# A nanobody against an RCK N-terminal domain-containing protein

The starting design is a nanobody (VHH) that sits against a helical surface of its target, an RCK N-terminal domain-containing protein. Structures and outcomes alike are computed: each verdict comes from a predicted interface, not from an experiment.

Target: MLIFGHPLINMQKFSHYKNIFIKTNVNCFDYNEQNIKSAKEEKVDFAIYVKNDDEVLLSNALGAKYILIEDENLAKIASKMAEFYMFDSKILFLLDNLENNLKKAYELSVDGVCLKSHIRQS

Starting design: EVKLVESGGGLVQPGGSLRLSCAASGFTSSISVMGWYRQTPGKQRDLVADIFRSITIRYGDSVKGRFTISRDNTKNTVYLQMNSLKPEDTAVYYCARWDFTADRLEDYWGQGTQVTVSS

In silico complex, binder last:
Amino acid sequence: MLIFGHPLINMQKFSHYKNIFIKTNVNCFDYNEQNIKSAKEEKVDFAIYVKNDDEVLLSNALGAKYILIEDENLAKIASKMAEFYMFDSKILFLLDNLENNLKKAYELSVDGVCLKSHIRQS
Amino acid sequence: EVKLVESGGGLVQPGGSLRLSCAASGFTSSISVMGWYRQTPGKQRDLVADIFRSITIRYGDSVKGRFTISRDNTKNTVYLQMNSLKPEDTAVYYCARWDFTADRLEDYWGQGTQVTVSS
Repeated sequence: MLIFGHPLINMQKFSHYKNIFIKTNVNCFDYNEQNIKSAKEEKVDFAIYVKNDDEVLLSNALGAKYILIEDENLAKIASKMAEFYMFDSKILFLLDNLENNLKKAYELSVDGVCLKSHIRQS
Repeated sequence: EVKLVESGGGLVQPGGSLRLSCAASGFTSSISVMGWYRQTPGKQRDLVADIFRSITIRYGDSVKGRFTISRDNTKNTVYLQMNSLKPEDTAVYYCARWDFTADRLEDYWGQGTQVTVSS
């Protein structure tokens, strides 16, 4: 299981995309095909906040490195879609804190978790 | 009750075309993949094509470029347009549906339709 945001676990940094991509980070934004196209043209890593199953499938098909999910039921569905379609994208469940939530993440069958605080405001 | 009904199979000469249809009824889930698998005697079912909603996701390698899957959500029907048919495309073609819920992945299958490509 991937864990983003533990102080003792060294993982790639995430940042909210506003108007400039950070080449060393995973650039995070809501599903938006213009932003996806731009991220692919600049060859930067990106992650997508998804709100529904269409966005889950399209985010993988369009080359997102991570798919960020806050809704528990969507995460369960996305994990099944990822196994069915053999996603290259990794499914990350968004958490406020790690304590008492890692068991839930295992039960969702996601690829990992990401603390919301790990995603830096720009 | 849920039901998948295939149609459009038959006998066709090499190089010909067929269009398969699969009508779905009784399903309440909107999160579904529908598609086509084929089987020859003594072999496992092979993926031909599947589609999620109106987005084409994948084709089997042997049919890519010759077959096109599409979906009409207003009729709950999935189509497989088969062009440039070859004798090795001869098989029973099954409509399949996979419903994704938070609790489980459920699969449903039609009874199959025979496609025969022969001179």

Numbering runs sequentially along each chain, not by an antibody scheme, and every replacement is in the binder. In CDR1, I31 rests on target D53 and I77, and V33 on target F84 and Y85. In CDR2, F52 lies against target D53, L57 and M81, while R53 forms salt bridges with target D53 and D54. Binder I55 meets target L58, I57 meets target L57 and Y85, and R58 leans on target Y85. In CDR3, W98 touches target F84, and F100 covers target K80, M81 and F84. Binder A102 sits against target N73 and K76 and makes a backbone hydrogen bond to target K80.

Mutant 1. F52->Y + W98->H + R104->A is predicted to bind worse than the starting design, which remains the running best. Y52 gains hydrogen bonds to target D53 and D54 but loses contact with target M81. H98 still meets target F84, and A104 only grazes target K80, as the arginine does. Binder F100 and L105 also pick up target Y85 and F84, respectively, so the contacts do not readily explain the decline.

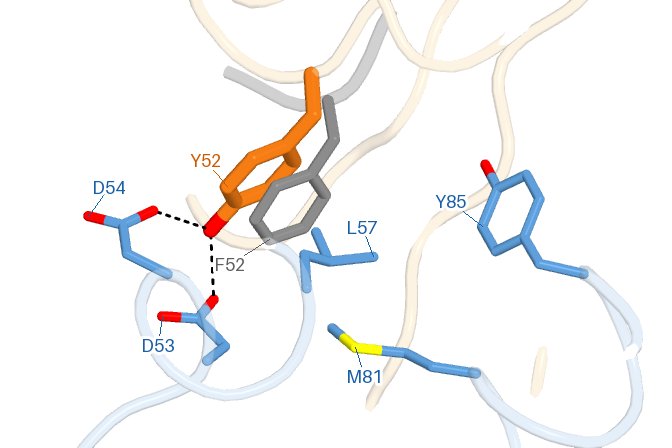
F52->Y with target D53, D54, L57, M81 and Y85, showing the old side chain in gray, the new one in orange and the target's residues in blue. These views use one predicted model apiece and draw its polar contacts as dashes; only those that persist from model to model count as bonds in the text.

Mutant 2. I31->V + D50->N is expected to reduce affinity greatly. The model cannot place this mutant reliably, so its contacts are unknown. Valine shortens the side chain that reaches target D53 and I77, and asparagine removes a charge at the fringe of target F84 and Y85. Either could be responsible.

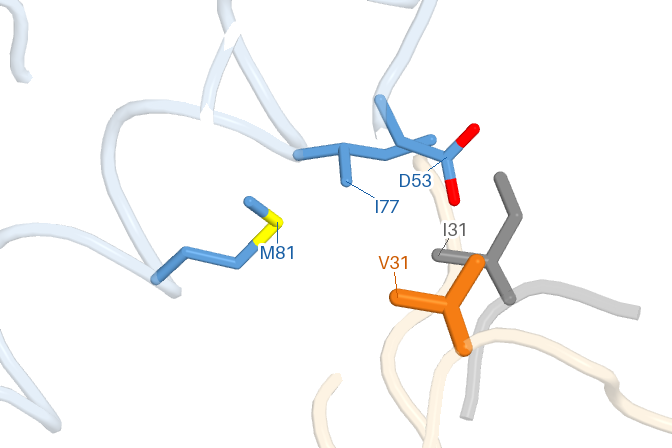
I31->V beside target D53, I77 and M81.

Mutant 3. With F52->K + R58->I, predicted binding is sharply reduced, and the binder's position becomes uncertain. Lysine might suit the nearby acids, but it lacks the flat ring that covers target L57 and M81. Isoleucine may also fall short of target Y85, which the longer R58 reaches.

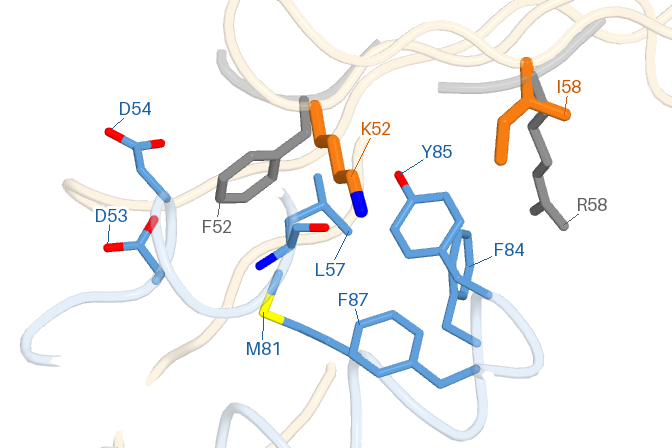
F52->K + R58->I, laid onto the earlier design's pose, with target D53, D54, L57, M81, F84 and Y85.

Mutant 4. I31->K + I57->L scores far below the running best and yields no dependable complex. Lysine brings a charge to a position next to the nonpolar target I77. Leucine keeps binder position 57 hydrophobic, though its different branching may alter the fit against target L57 and Y85.

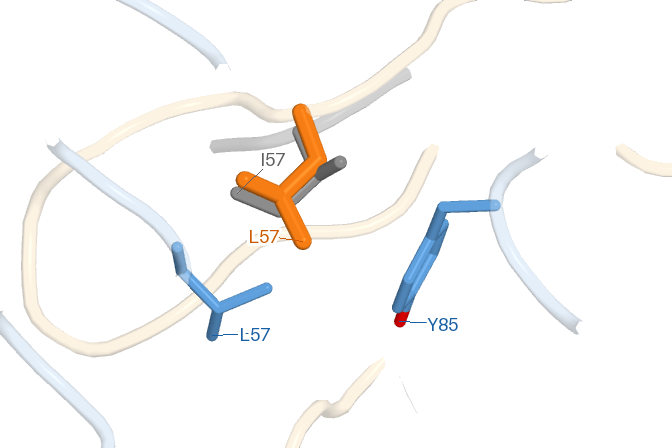
Binder I57->L with target L57 and Y85.

Mutant 5. I31->H + D50->M + T101->Y is predicted to bind much more weakly. Histidine puts a polar ring where isoleucine meets target I77, methionine removes the charge of binder D50, and tyrosine adds bulk where T101 just brushes target I77 and K80. Crowding is plausible, but the modelled arrangement is too uncertain to show it.

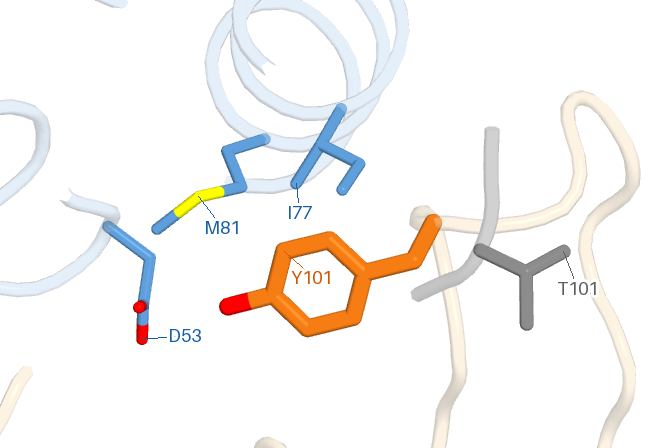
T101->Y, overlaid on the earlier design's pose, near target D53, I77 and M81.

Mutant 6. For I31->T + F52->R + I55->L, predicted binding is greatly reduced, with no trustworthy placement. As in mutant 3, a flexible cation displaces the ring lying on target L57 and M81, which suggests that the ring matters. The replacements facing target I77 and L58 could contribute as well.

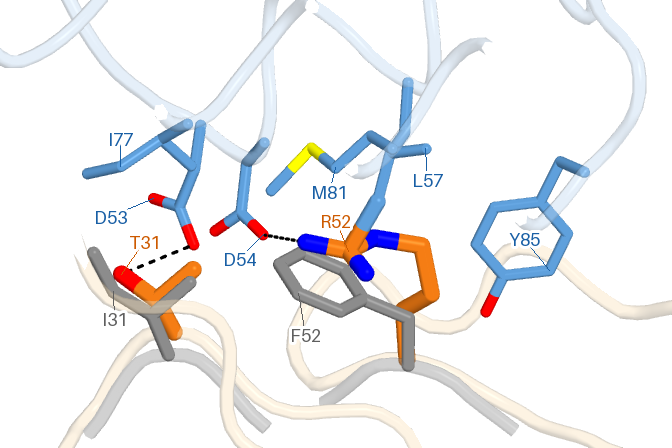
F52->R + I31->T among target D53, D54, L57, I77 and M81.

Mutant 7. A102->T + D103->G scores below the running best, and its contacts cannot be read with confidence. The small A102 fits against target N73 and K76, where a branched threonine may be awkward. Glycine next door could loosen the stretch of backbone that hydrogen-bonds to target K80.

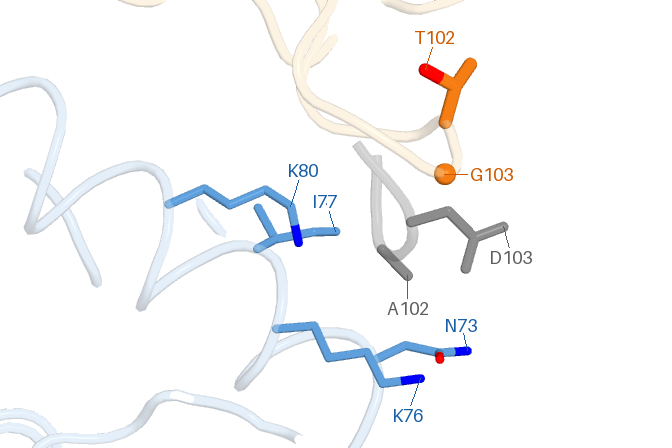
A102->T + D103->G, set onto the earlier design's pose, with target N73, K76, I77 and K80.

Mutant 8. R58->I + R104->D is predicted to bind far worse, without a clear binding geometry. R104 hardly reaches target K80, whereas R58 lies against target Y85. Both this mutant and mutant 3 carry I58, so losing that contact is a reasonable suspect, though neither tests it alone.

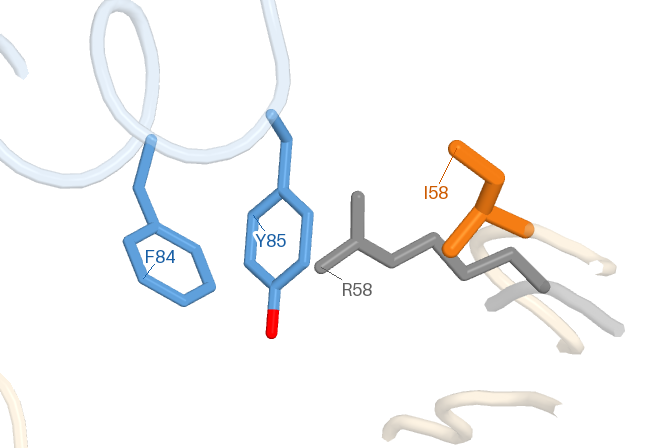
R58->I next to target F84 and Y85.

Mutant 9. F52->Y + T56->I + I57->T is predicted to bind more tightly and becomes the running best. Y52 keeps a ring on target L57 and adds hydrogen bonds to target D53 and D54, including the backbone of D54. I56 gains a hydrophobic contact with target L58 where threonine has no steady partner, while T57 gives up target L57 and Y85. Y52 also bonds to both acids in mutant 1, so the gain may depend on its altered neighbours.

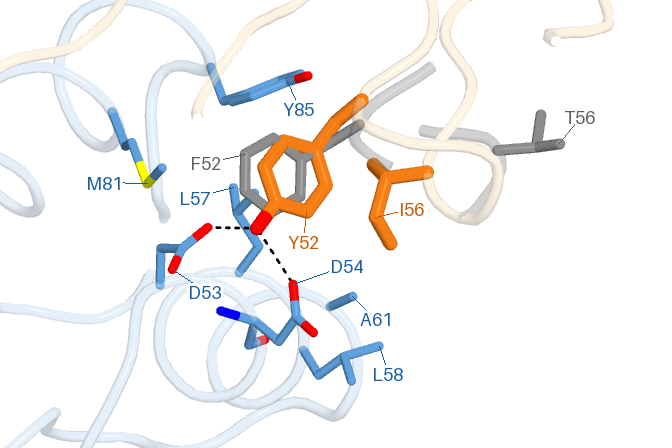
F52->Y + T56->I with target D53, D54, L57, L58 and M81.

Mutant 10. With I31->T + R53->K, predicted binding is essentially unchanged, and neither replacement is kept. T31 trades contact with target I77 for a hydrogen bond to target D53. K53 preserves the salt bridges to target D53 and D54, suggesting that either basic side chain can serve this acidic pair.

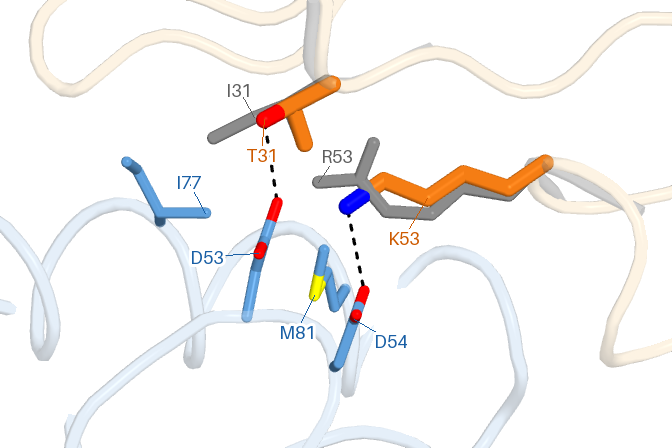
Binder I31->T + R53->K facing target D53, D54, I77 and M81.

Mutant 11. I56->S + F100->Q is expected to reduce affinity severely, and no reliable complex emerges. Both replacements make a hydrophobic side chain polar. Serine probably forfeits the contact with target L58, and glutamine is unlikely to match a phenyl ring across target K80, M81 and F84.

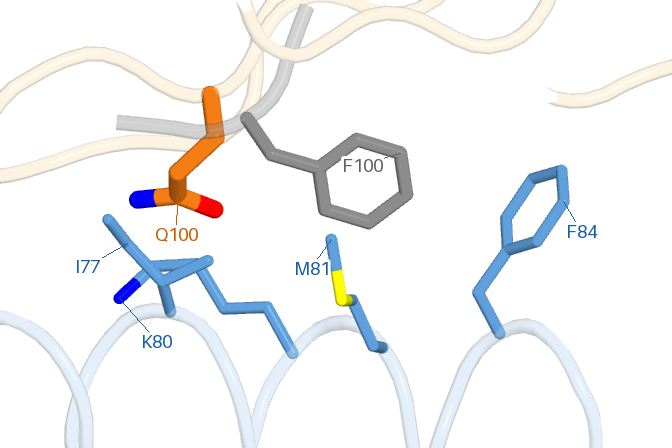
F100->Q, laid onto the earlier design's pose, with target I77, K80, M81 and F84.

Mutant 12. Y52->F + I55->G scores far below the running best, with an uncertain placement. Phenylalanine lacks the hydroxyl that can bond to target D53 and D54, although the starting design manages without it. I55 by now only skims target L58, so any harm from glycine may come through a more flexible CDR2.

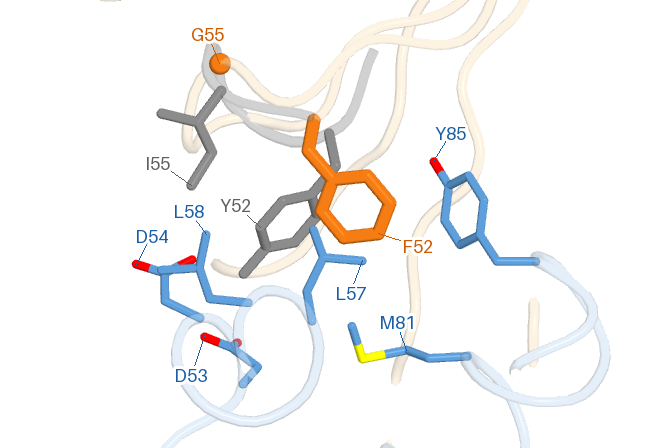
Y52->F + I55->G near target D53, D54, L57, L58 and M81.

Mutant 13. I31->N + F100->Y is predicted to bind much worse, leaving no dependable contacts to inspect. The added hydroxyl at position 100 may be hard to accommodate beside the nonpolar target M81 and F84. Asparagine may fit poorly by target I77, though mutant 10 shows that position 31 can accept a polar residue.

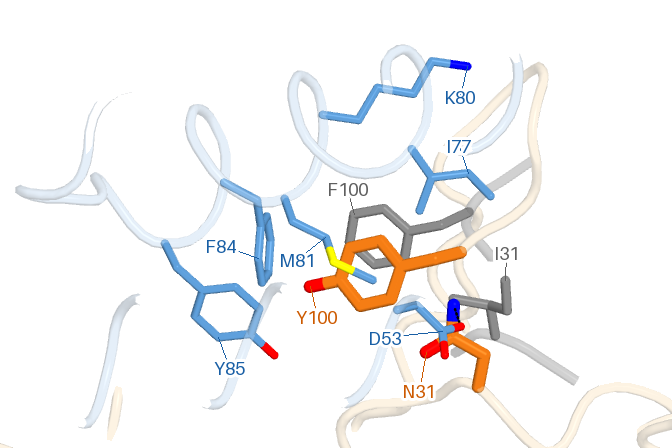
F100->Y + I31->N with target D53, I77, K80, M81 and F84.

Mutant 14. After R53->L + T101->N, predicted binding is strongly reduced and the binder's orientation is unresolved. Leucine cannot form salt bridges with target D53 and D54. That loss seems the likelier cause, since T101 has only a glancing contact with target I77 and K80.

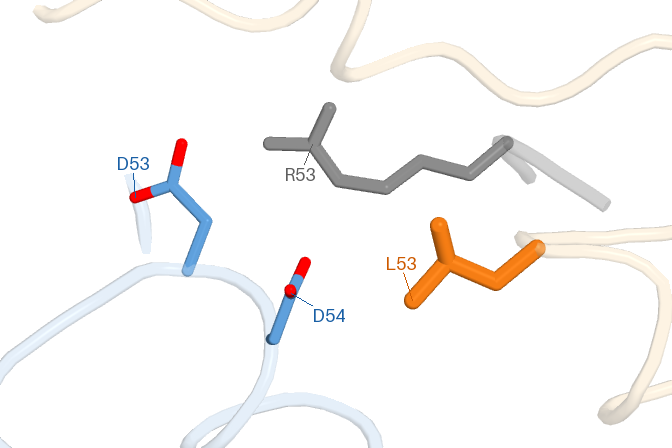
Binder R53->L beside target D53 and D54.

Mutant 15. Y52->P + F100->R is predicted to bind far more weakly, and the model finds no convincing fit. Two central aromatic rings disappear together. Proline cannot reproduce the hydrogen bonds to target D53 and D54 and may distort CDR2, while arginine would bring a like charge close to target K80.

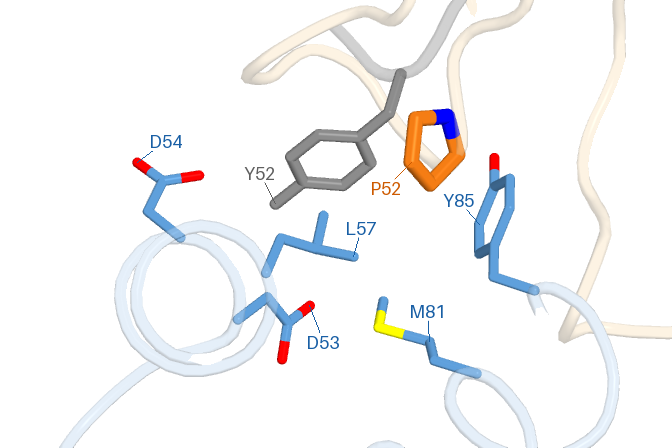
Y52->P with target D53, D54, L57, M81 and Y85.

Mutant 16. R53->K + W98->H is expected to enhance affinity, and both replacements pass into the running best. K53 retains both salt bridges to target D53 and D54 with less packing against D54, and the smaller H98 ring still rests on target F84. The contacts offer no clear reason for the gain. K53 also appears in the neutral mutant 10 and H98 in the lower-scoring mutant 1, so neither earns the credit alone.

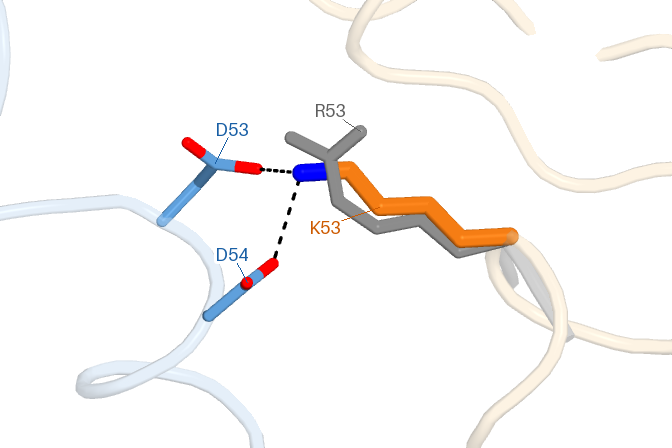
Binder R53->K facing target D53 and D54.

Mutant 17. With K53->Y + L105->Q, predicted binding is greatly reduced and the complex is poorly defined. As in mutant 14, target D53 and D54 lose their positive partner, for which a neutral hydroxyl is probably a poor substitute. Glutamine also makes the light contact with target K80 and F84 more polar.

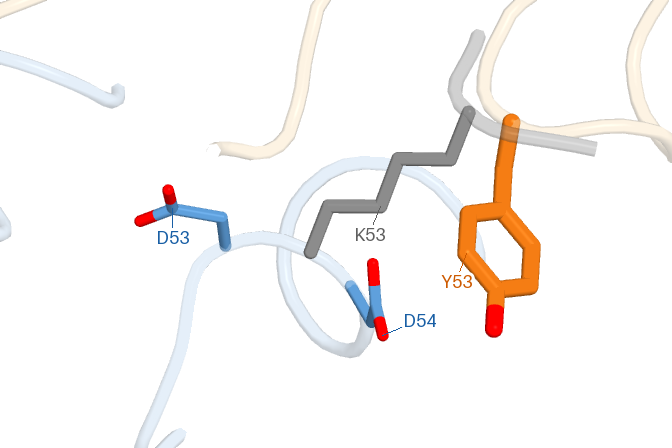
Binder K53->Y with target D53 and D54.

Mutant 18. R104->A + E106->T scores above the running best and takes its place. Position 104 still only grazes target K80, and position 106 has no steady target contact before or after. Between them, however, L105 now settles against target F84. Removing two long, charged side chains may let CDR3 adjust, or ease repulsion between binder R104 and target K80. Mutant 1 also has A104 and the L105 contact, so these do not guarantee a gain.

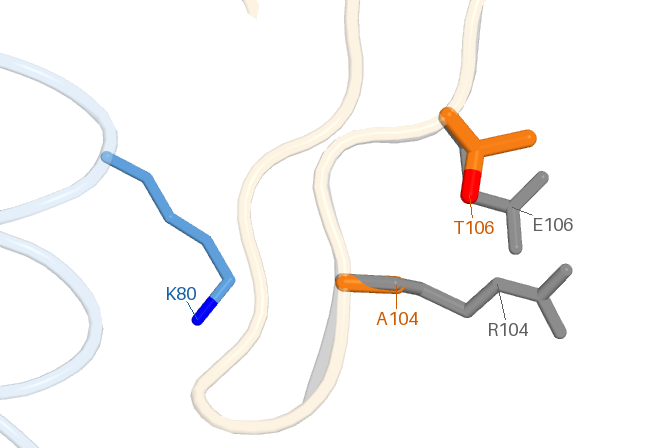
R104->A + E106->T near target K80.

The best design overall is mutant 18, which is predicted to bind far better than the starting design and has a confidently modelled interface. It carries F52->Y + R53->K + T56->I + I57->T + W98->H + R104->A + E106->T.

Final design: EVKLVESGGGLVQPGGSLRLSCAASGFTSSISVMGWYRQTPGKQRDLVADIYKSIITRYGDSVKGRFTISRDNTKNTVYLQMNSLKPEDTAVYYCARHDFTADALTDYWGQGTQVTVSS

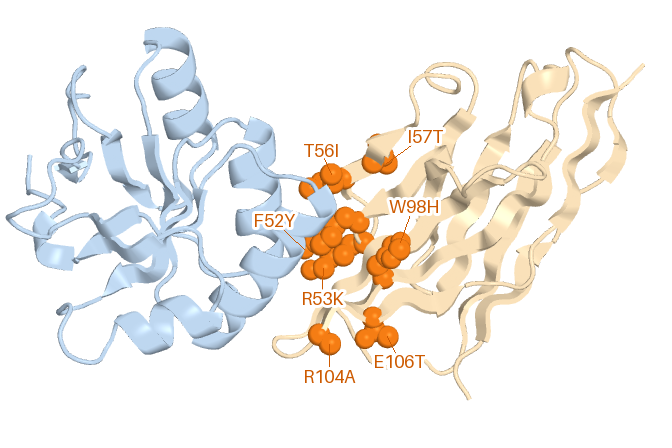
The whole final complex, with the target in pale blue, the binder in pale orange and the side chains that differ from the start as orange spheres.

The predictions favor a binder that satisfies the target's acidic pair, D53 and D54, while covering the hydrophobic surface beside it. In CDR2, that means a positive charge at position 53 and an aromatic ring at 52, where tyrosine can both bond to the acids and lie on target L57 and M81. The best design also has a hydrophobic I56 on target L57 and L58, and a long R58 on target Y85. In CDR3, the predictions favor phenylalanine at 100 and a small residue at 102, with H98 and L105 joining V33 of CDR1 around target F84. Binder position 31 keeps isoleucine, although threonine is tolerated alongside K53.

The predictions disfavor mutants that neutralize binder position 53, remove the ring at 52, replace F100 or R58, or put glycine at 55 or 103. Each of these lessons is inferred from combined replacements, and context matters: all three replacements of mutant 1 lower predicted binding when made together in the starting design, yet all three belong to the best one.